# Recognition of a RelE/ParE family toxin by a nanobody

A surface that mixes exposed hydrocarbon with charge poses a chemical problem: a binder must cover the nonpolar patches without stripping water from charged groups it cannot pair. The site studied here, on a type II toxin-antitoxin RelE/ParE family toxin from Micrococcales, combines aromatic, acidic and basic side chains on helices beside an N-terminal loop. All structures and binding outcomes below are computed, not measured.

Target sequence: MTSEHAEHPEAGAELFAAAERLEEAQPGLGHALFAAVREAISAIERYPDAWPPLTGWEREPVVRAKGTTRFPFRVIYVVNEGVPVILAYAHERQRPGYWRRRYDGILGR

Starting nanobody: QVQLVESGGSLVQPGGSLRLSCAASGRFFRYYAFGWFRQAPGKEREFVAAISLSDGSENYADSAKGRFTLSRDNTKNTVYLQMNSLKPDDTAVYYCAAAFFGGRMRSGRGYSYWGQGTQVTVSS

A model of the two together, with the target as the first chain:
């Protein structure tokens, strides 16, 4: 079965910036973040409805999160027209719901 | 953050060969997927070929299979499209596109970064 996802451009930019900072702190950490995110994305593609809905998000379609191994990041996504769309690679210290406008943009609202 | 520059487009006779290059800026090159798309005058942009650098998977449009081959040079942050047995129908502007992880390799909507294009003309 062909796996598939889409990504909000601001999410991609966040991941790149986080990986750059980690790599500057210690060589190899940025690459490790990308590997952990790739595994989380693969899990989302394989089982898009298996990961927990975000607490407090009451809108449809439901926003879900999948944690990464090793790193304090979660992949925040929504399934739109059968395809998981990544809204954010959220560090656990980020303000909840900072990606809200991205959700609206993906849904064409 | 990522900029893509295509090169290698030129005029070539039917049956000839060209190699297109897509040079990518920035680090983390090995986590990108790259897609080649083309657009002929008056037609919609169409998928040609794509490679995911993170897992090595490749996808080719039916029109490209057997004639076009993807390759990469990680030291130059560059992806190549080798085009053999070129036909007049291959005439188009060719675009390189990139995204992390290659979530939708065959769809233009799966790519976040695009080059400016390089013109390929097969003698007509």
């Amino acid at each position: 079965m062909t796996s598939e996802h889409a990504e909000h451009p601001e999410a991609g930019a966040e991941l790149f910036a986080a990986a750059e900072r980690l790599e500057e702190a210690q060589p190899g950490l940025g690459h490790a973040l990308f590997a952990a995110v790739r595994e989380a994305i693969s899990a989302i593609e394989r089982y898009p409805d298996a990961w927990p809905p975000l607490t407090g998000w009451e809108r449809e379609p439901v926003v879900r999160a999948k944690g990464t191994t090793r790193f304090p990041f979660r992949v925040i996504y929504v399934v739109n027209e059968g395809v998981p769309v990544i809204l954010a690679y959220a560090h656990e210290r980020q303000r909840p719901g900072y990606w809200r406008r991205r959700y609206d943009g993906i849904l064409g609202r | 953050q990522v900029q893509l520059v295509e090169s290698g487009g030129s005029l070539v006779q039917p049956g000839g060969s060209l190699r297109l290059s897509c040079a990518a800026s920035g680090r983390f090159f090995r986590y990108y997927a790259f897609g080649w798309f083309r657009q002929a005058p008056g037609k919609e942009r169409e998928f040609v070929a794509a490679i995911s650098l993170s897992d090595g998977s490749e996808n080719y449009a039916d029109s490209a299979k057997g004639r076009f081959t993807l390759s990469r040079d990680n030291t130059k942050n560059t992806v190549y499209l080798q085009m053999n047995s070129l036909k007049p129908d291959d005439t188009a502007v060719y675009y390189c596109a990139a995204a992390f992880f290659g979530g939708r390799m065959r769809s233009g909507r799966g790519y976040s970064y695009w080059g400016q294009g390089t013109q390929v003309t097969v003698s007509s």

Residues are numbered sequentially along each chain, without an antibody numbering scheme. Each step changes the nanobody and is compared with the parent sequence, the best design up to that point.

## The binder loops and the helical face

Variant R27Y+F28I+F100M is predicted to be strongly affinity-lowering. In the parent sequence, CDR1 Arg27 forms a salt bridge with target Glu20, while Phe28 and CDR3 Phe100 both rest against target Phe16 and Phe34. The variant has no reliable pose, perhaps because it surrenders a charge pair and aromatic packing together.

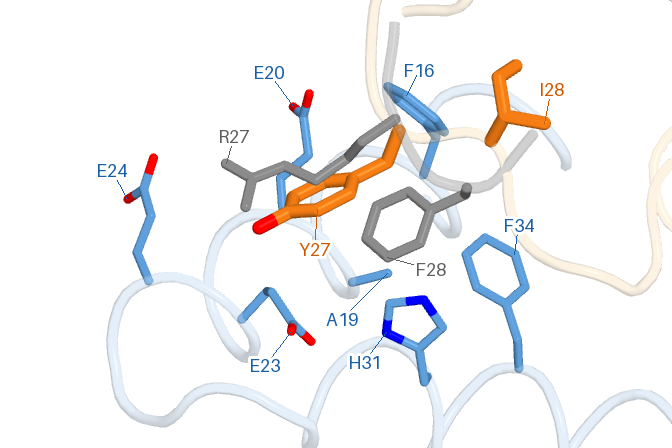
R27Y and F28I near target Phe16, Glu20 and Phe34, with old side chains gray, new ones orange and target residues blue. Only one of the repeated predictions is pictured each time, with dashes for its possible hydrogen bonds; some don't hold up in repeat predictions, and the text doesn't count them.

Y32S+F101R gives a much worse predicted binder. Binder Tyr32 only grazes target Phe16, but Phe101 lies among target Leu15, Phe34, Val37, Arg38 and Ile41. An arginine plausibly suits this largely nonpolar, partly cationic setting poorly, although the variant's placement is too uncertain to tell.

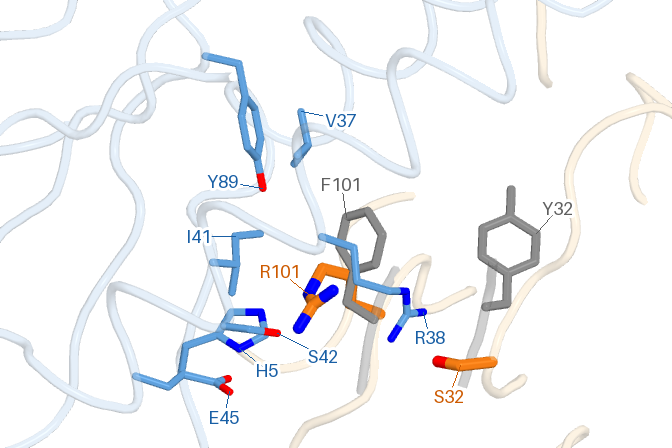
F101R and Y32S with target Val37, Arg38 and Ile41.

For Y32R+S54T+S112D, the computed affinity declines sharply. The original residues only brush target Phe16, Arg38 and Glu7, respectively, and no dependable pose emerges. Aspartate might repel Glu7, but such faint contacts do not explain so large a loss.

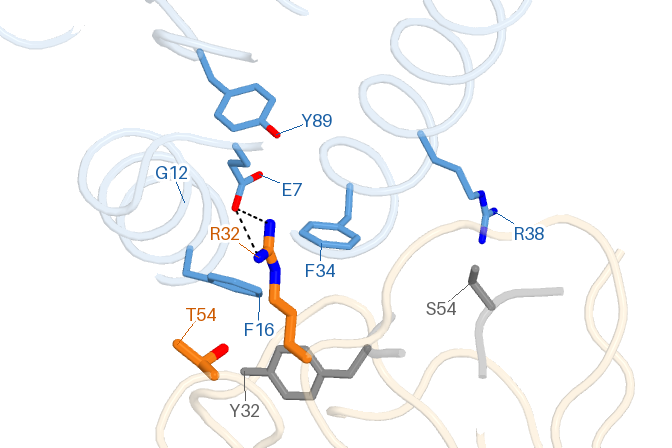
Y32R and S54T with target Phe16, Phe34 and Arg38.

Consider R27Y+Y32K+G103A. It is predicted to hurt binding greatly. Arg27 is again removed, and CDR3 Gly103, whose backbone hydrogen-bonds to that of target His5, gains a methyl group that could restrict the loop. The model cannot settle on a complex.

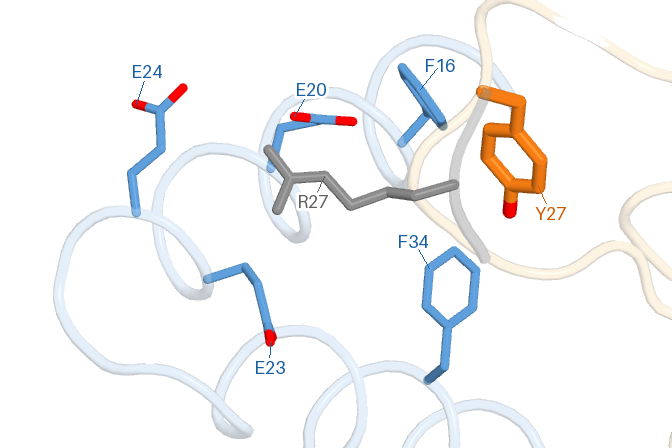
R27Y, laid onto the earlier design's pose, near target Glu20, Glu23 and Glu24.

Variant F28L+Y31F+S54N is modelled as markedly affinity-lowering. Binder Phe28 normally spans a broad patch, including target Phe16, Ala19, Gly30 and Phe34, which leucine may cover less well. Binder Tyr31, hydrogen-bonded to the backbone of target His31, also loses its hydroxyl. The resulting geometry is unresolved.

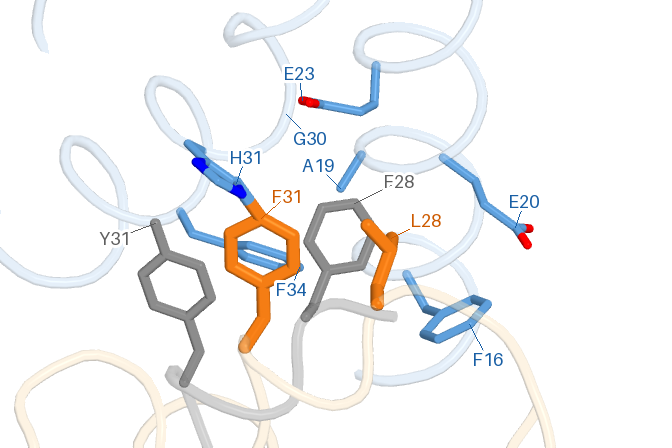
F28L and Y31F with target Phe16, His31 and Phe34.

F28L+R30S yields a far worse binder in the prediction, again without a trustworthy pose. Binder Arg30 hydrogen-bonds to target His31, which serine may be too short to reach. Suspicion also falls on the recurring loss of Phe28, though neither change is tested alone.

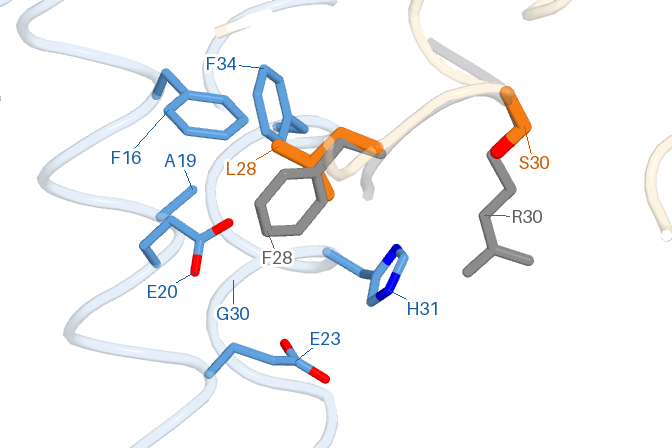
F28L and R30S, laid onto the earlier design's pose, near target His31 and Phe34.

## Around target His31, Phe34 and Arg38

With Y31T+F101Y+R104I, the expected affinity falls steeply. The changes remove the binder ring lying on target His31 and Phe34, add a hydroxyl to the ring beside target Ile41, and abolish the salt bridge from binder Arg104 to target Glu4. No convincing arrangement is found, so their effects cannot be separated.

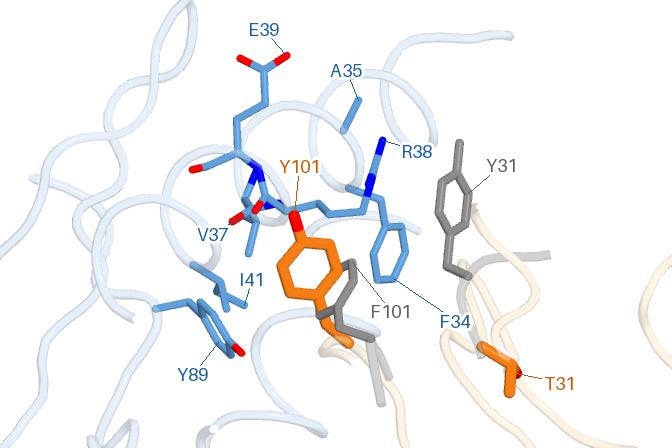
F101Y and Y31T, laid onto the earlier design's pose, with target Phe34, Arg38 and Ile41.

Next is R27Q+Y31F+R104V. It is predicted to hurt binding, though less severely than the preceding steps. The binder keeps a ring at position 31 but loses its hydroxyl, along with the arginines paired with target Glu20 and Glu4. These polar losses may account for the decline, but the pose is uncertain.

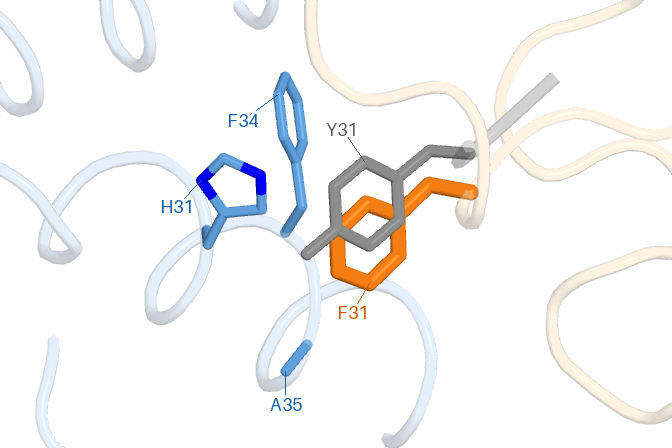
Y31F beside target His31, Phe34 and Ala35.

Variant R27K+Y31V+R104Y is computed to be strongly affinity-lowering. Lysine preserves the charge facing target Glu20, but valine offers target His31 neither a ring nor a polar group, and tyrosine cannot form a salt bridge with target Glu4. Placement is again unreliable, and the starting sequence remains the parent.

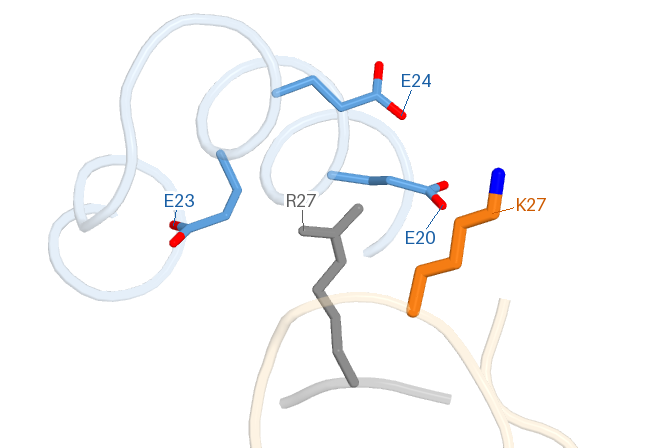
R27K near target Glu20, Glu23 and Glu24.

Y31E+F100L+R109P gives a better predicted binder. Like the tyrosine before it, binder Glu31 packs on target His31 and Phe34 and hydrogen-bonds to His31, but it adds a salt bridge with target Arg38. Leu100 retains contact with target Phe34 while losing Phe16, Pro109 has no persistent partner, and the Gly103 backbone bond disappears. The new charge pair is a plausible, unproven source of the gain. All three changes enter the parent sequence.

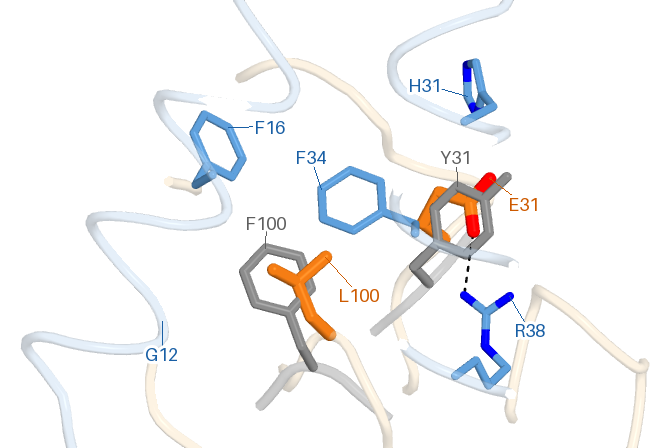
Y31E and F100L with target Phe16, His31, Phe34 and Arg38.

For R27K+F28I+R104K, the modelled affinity drops substantially. The pose shifts, and Lys27 lacks the salt bridge that Arg27 makes with target Glu24 in this parent. Ile28 loses target Phe16 and Gly30, and Lys104 leaves target His5. New backbone hydrogen bonds to target Glu20 apparently do not compensate, suggesting that conserved charge or hydrophobicity is insufficient without the matching shape.

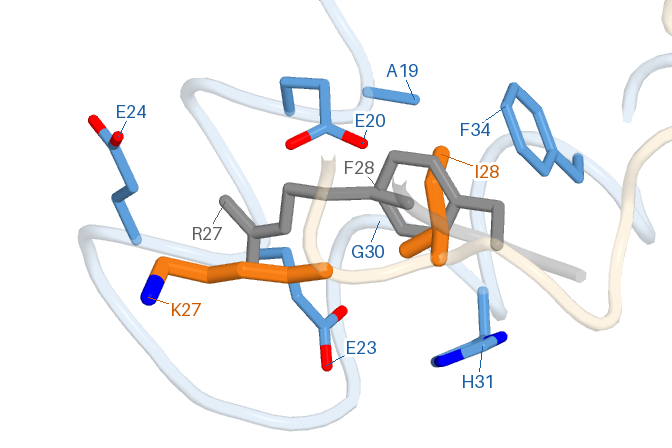
F28I and R27K with target Glu20, Glu24, Gly30 and Phe34.

Consider R30I+F34M+F101T. It is predicted to help binding greatly. Ile30 replaces a hydrogen bond to target His31 with packing, and binder Met34, like its predecessor, makes no steady contact. Thr101 gives up much of the phenylalanine's nonpolar contact, but keeps target Ile41, touches Tyr89 and hydrogen-bonds to His5. Binder Val2 and Leu100 now reach target Phe16, and Met105 meets target His5. A smaller residue at 101 may let the binder seat more closely, although credit belongs to the set, which is carried forward.

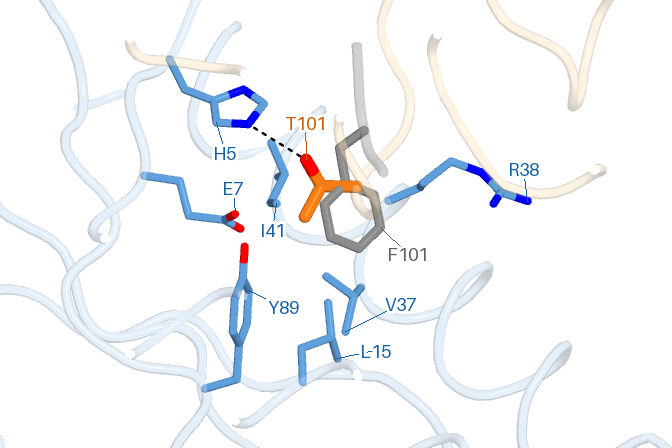
F101T with target His5, Ile41 and Tyr89.

## The target's N-terminal loop and the flanking helices

Variant R27V+R106E+S112N is predicted to be heavily affinity-lowering. In the parent sequence, Arg27 pairs with target Glu20, the Arg106 backbone bonds to target Glu4, and Ser112 bonds to target Glu7. The variant cannot be placed with confidence. Removing two positive charges and adding a negative one probably disfavors these acidic surroundings.

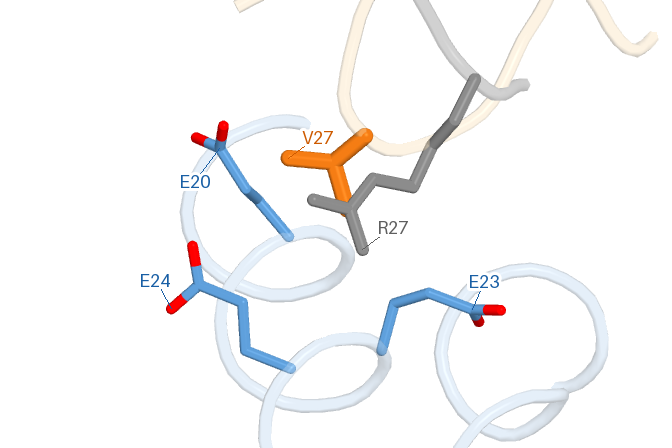
R27V near target Glu20, Glu23 and Glu24.

A33S+R104L produces a better binder in the model. Neither original residue holds a steady target contact in this parent, Ser33 gains none, and Leu104 merely brushes target Ser3. The contacts do not explain the gain, which might reflect loop conformation. Both changes join the parent sequence.

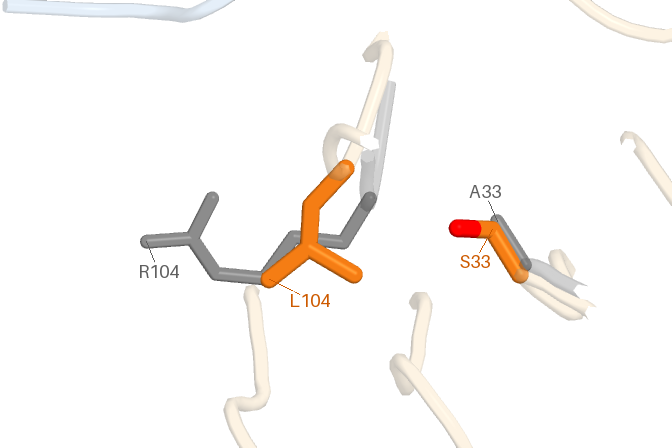
R104L and A33S, with no target residue close enough to be drawn.

For I30G+G102S, the predicted affinity declines severely. Gly30 loses the packing of Ile30 on target His31. Ser102 skims target His5 and Arg38 much as glycine does, but neighbouring Thr101 stops packing on His5. Lost surface contact and altered flexibility in both loops are plausible causes.

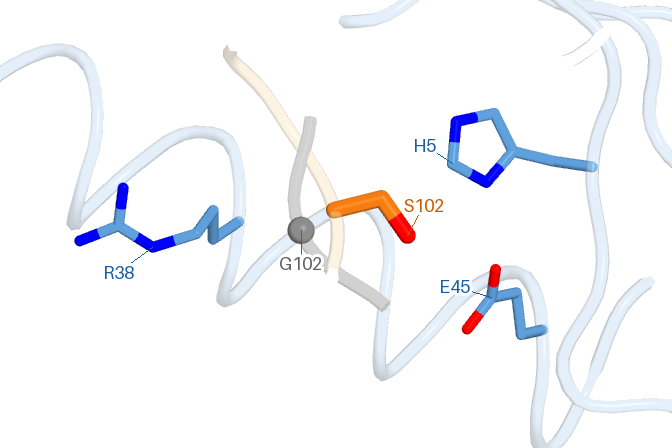
G102S near target His5, Arg38 and Glu45.

Next is F28Y+Y113E. It is expected to hurt binding considerably. Tyr28 keeps most of the phenylalanine's packing, loses target Glu23, and hydrogen-bonds to target Glu20 and the Ala19 backbone. Glu113 loses the light touch of Tyr113 on target Gly12, Ala13 and Phe16. The added bonds may not repay the cost of desolvating a hydroxyl, or the new charge at 113 may be responsible.

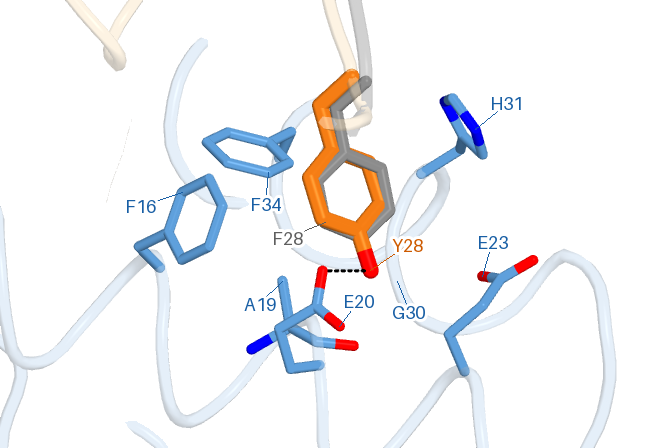
F28Y with target Phe16, Ala19, Glu20 and Phe34.

Variant T101Y+M105Y+S107N is computed to be strongly affinity-lowering. Tyr101 makes more contacts than threonine, including hydrogen bonds to target His5, Glu7 and Tyr89. However, Tyr105 and Asn107 lose their predecessors' contacts with target Glu4, and the backbone bonds from Arg106 to target Glu4 and from Pro109 to target Glu7 vanish. The bulkier residues may disrupt the fit of CDR3 along the N-terminal loop.

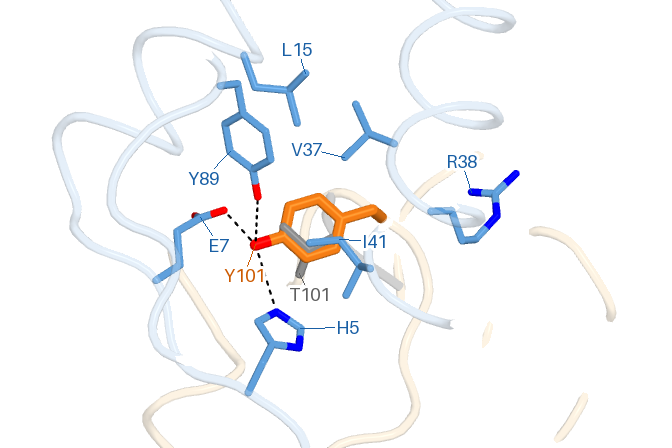
T101Y with target His5, Glu7, Arg38 and Tyr89.

E31M+P109K+Y113M gives a much worse predicted binder. Met31 still packs on target His31 and Phe34 and gains a backbone hydrogen bond with Arg38, but loses the His31 hydrogen bond and the Arg38 salt bridge. Lys109 preserves the proline's contacts, while Met113 has no steady partner. Binder Ile30 also leaves target His31, and Ser107 releases target Glu4. The result is consistent with a useful charge pair at position 31, without isolating it.

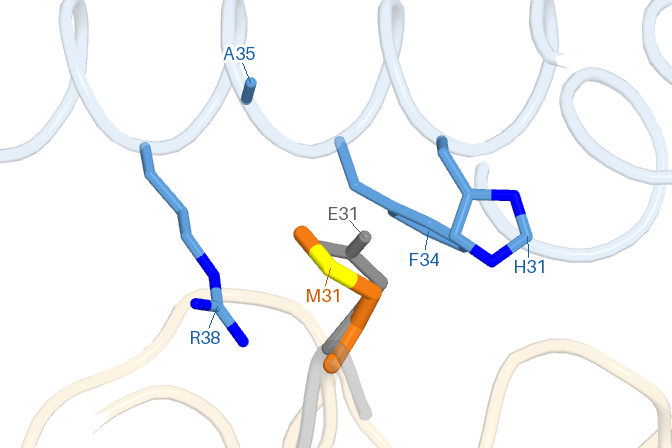
E31M beside target His31, Phe34 and Arg38.

## The assembled interface

The best design combines Y31E+F100L+R109P, R30I+F34M+F101T and A33S+R104L. It is predicted to bind far better than the start, with a confidently modelled interface.

Final nanobody: QVQLVESGGSLVQPGGSLRLSCAASGRFFIEYSMGWFRQAPGKEREFVAAISLSDGSENYADSAKGRFTLSRDNTKNTVYLQMNSLKPDDTAVYYCAAALTGGLMRSGPGYSYWGQGTQVTVSS

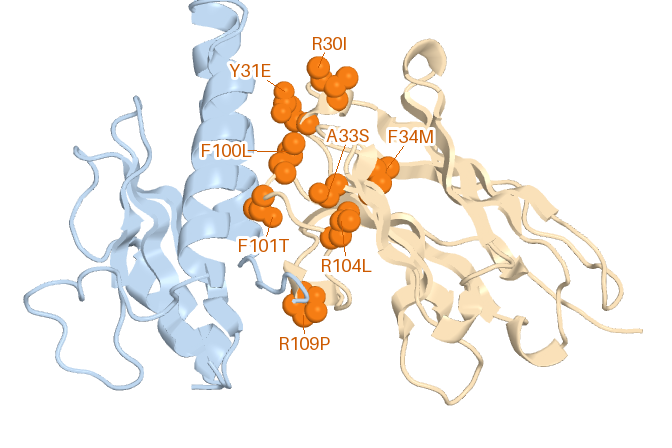
The whole final complex, with the target pale blue, the binder pale orange and side chains that differ from the start as orange spheres.

Because changes always come in groups, preferences at single positions remain inferences. The predictions favor a nonpolar core over target Phe16 and Phe34, built from phenylalanine at binder position 28 and supported by Leu100 and Val2. Beside it, they favor Ile30 against target His31 and an acidic Glu31 that bonds to His31 and pairs with target Arg38. Arginine is favored at binder position 27, near target Glu20, Glu23 and Glu24, although its salt bridge varies between models.

In CDR3, the predictions favor a small hydroxyl-bearing residue at 101, between target His5 and Ile41. The rest of the loop should follow the target's N-terminus, with Met105 packing on Glu4 and His5, Ser107 and Ser112 bonding to Glu4 and Glu7, and backbone bonds from positions 106 and 109.

They disfavor the tested combinations that replace Phe28 or Arg27, remove the side chain at 30, neutralize Glu31, return bulk to 101, or add negative charge near the target's glutamates. Extra local contacts appear to be of little value when they come at the expense of the fit along the N-terminal loop.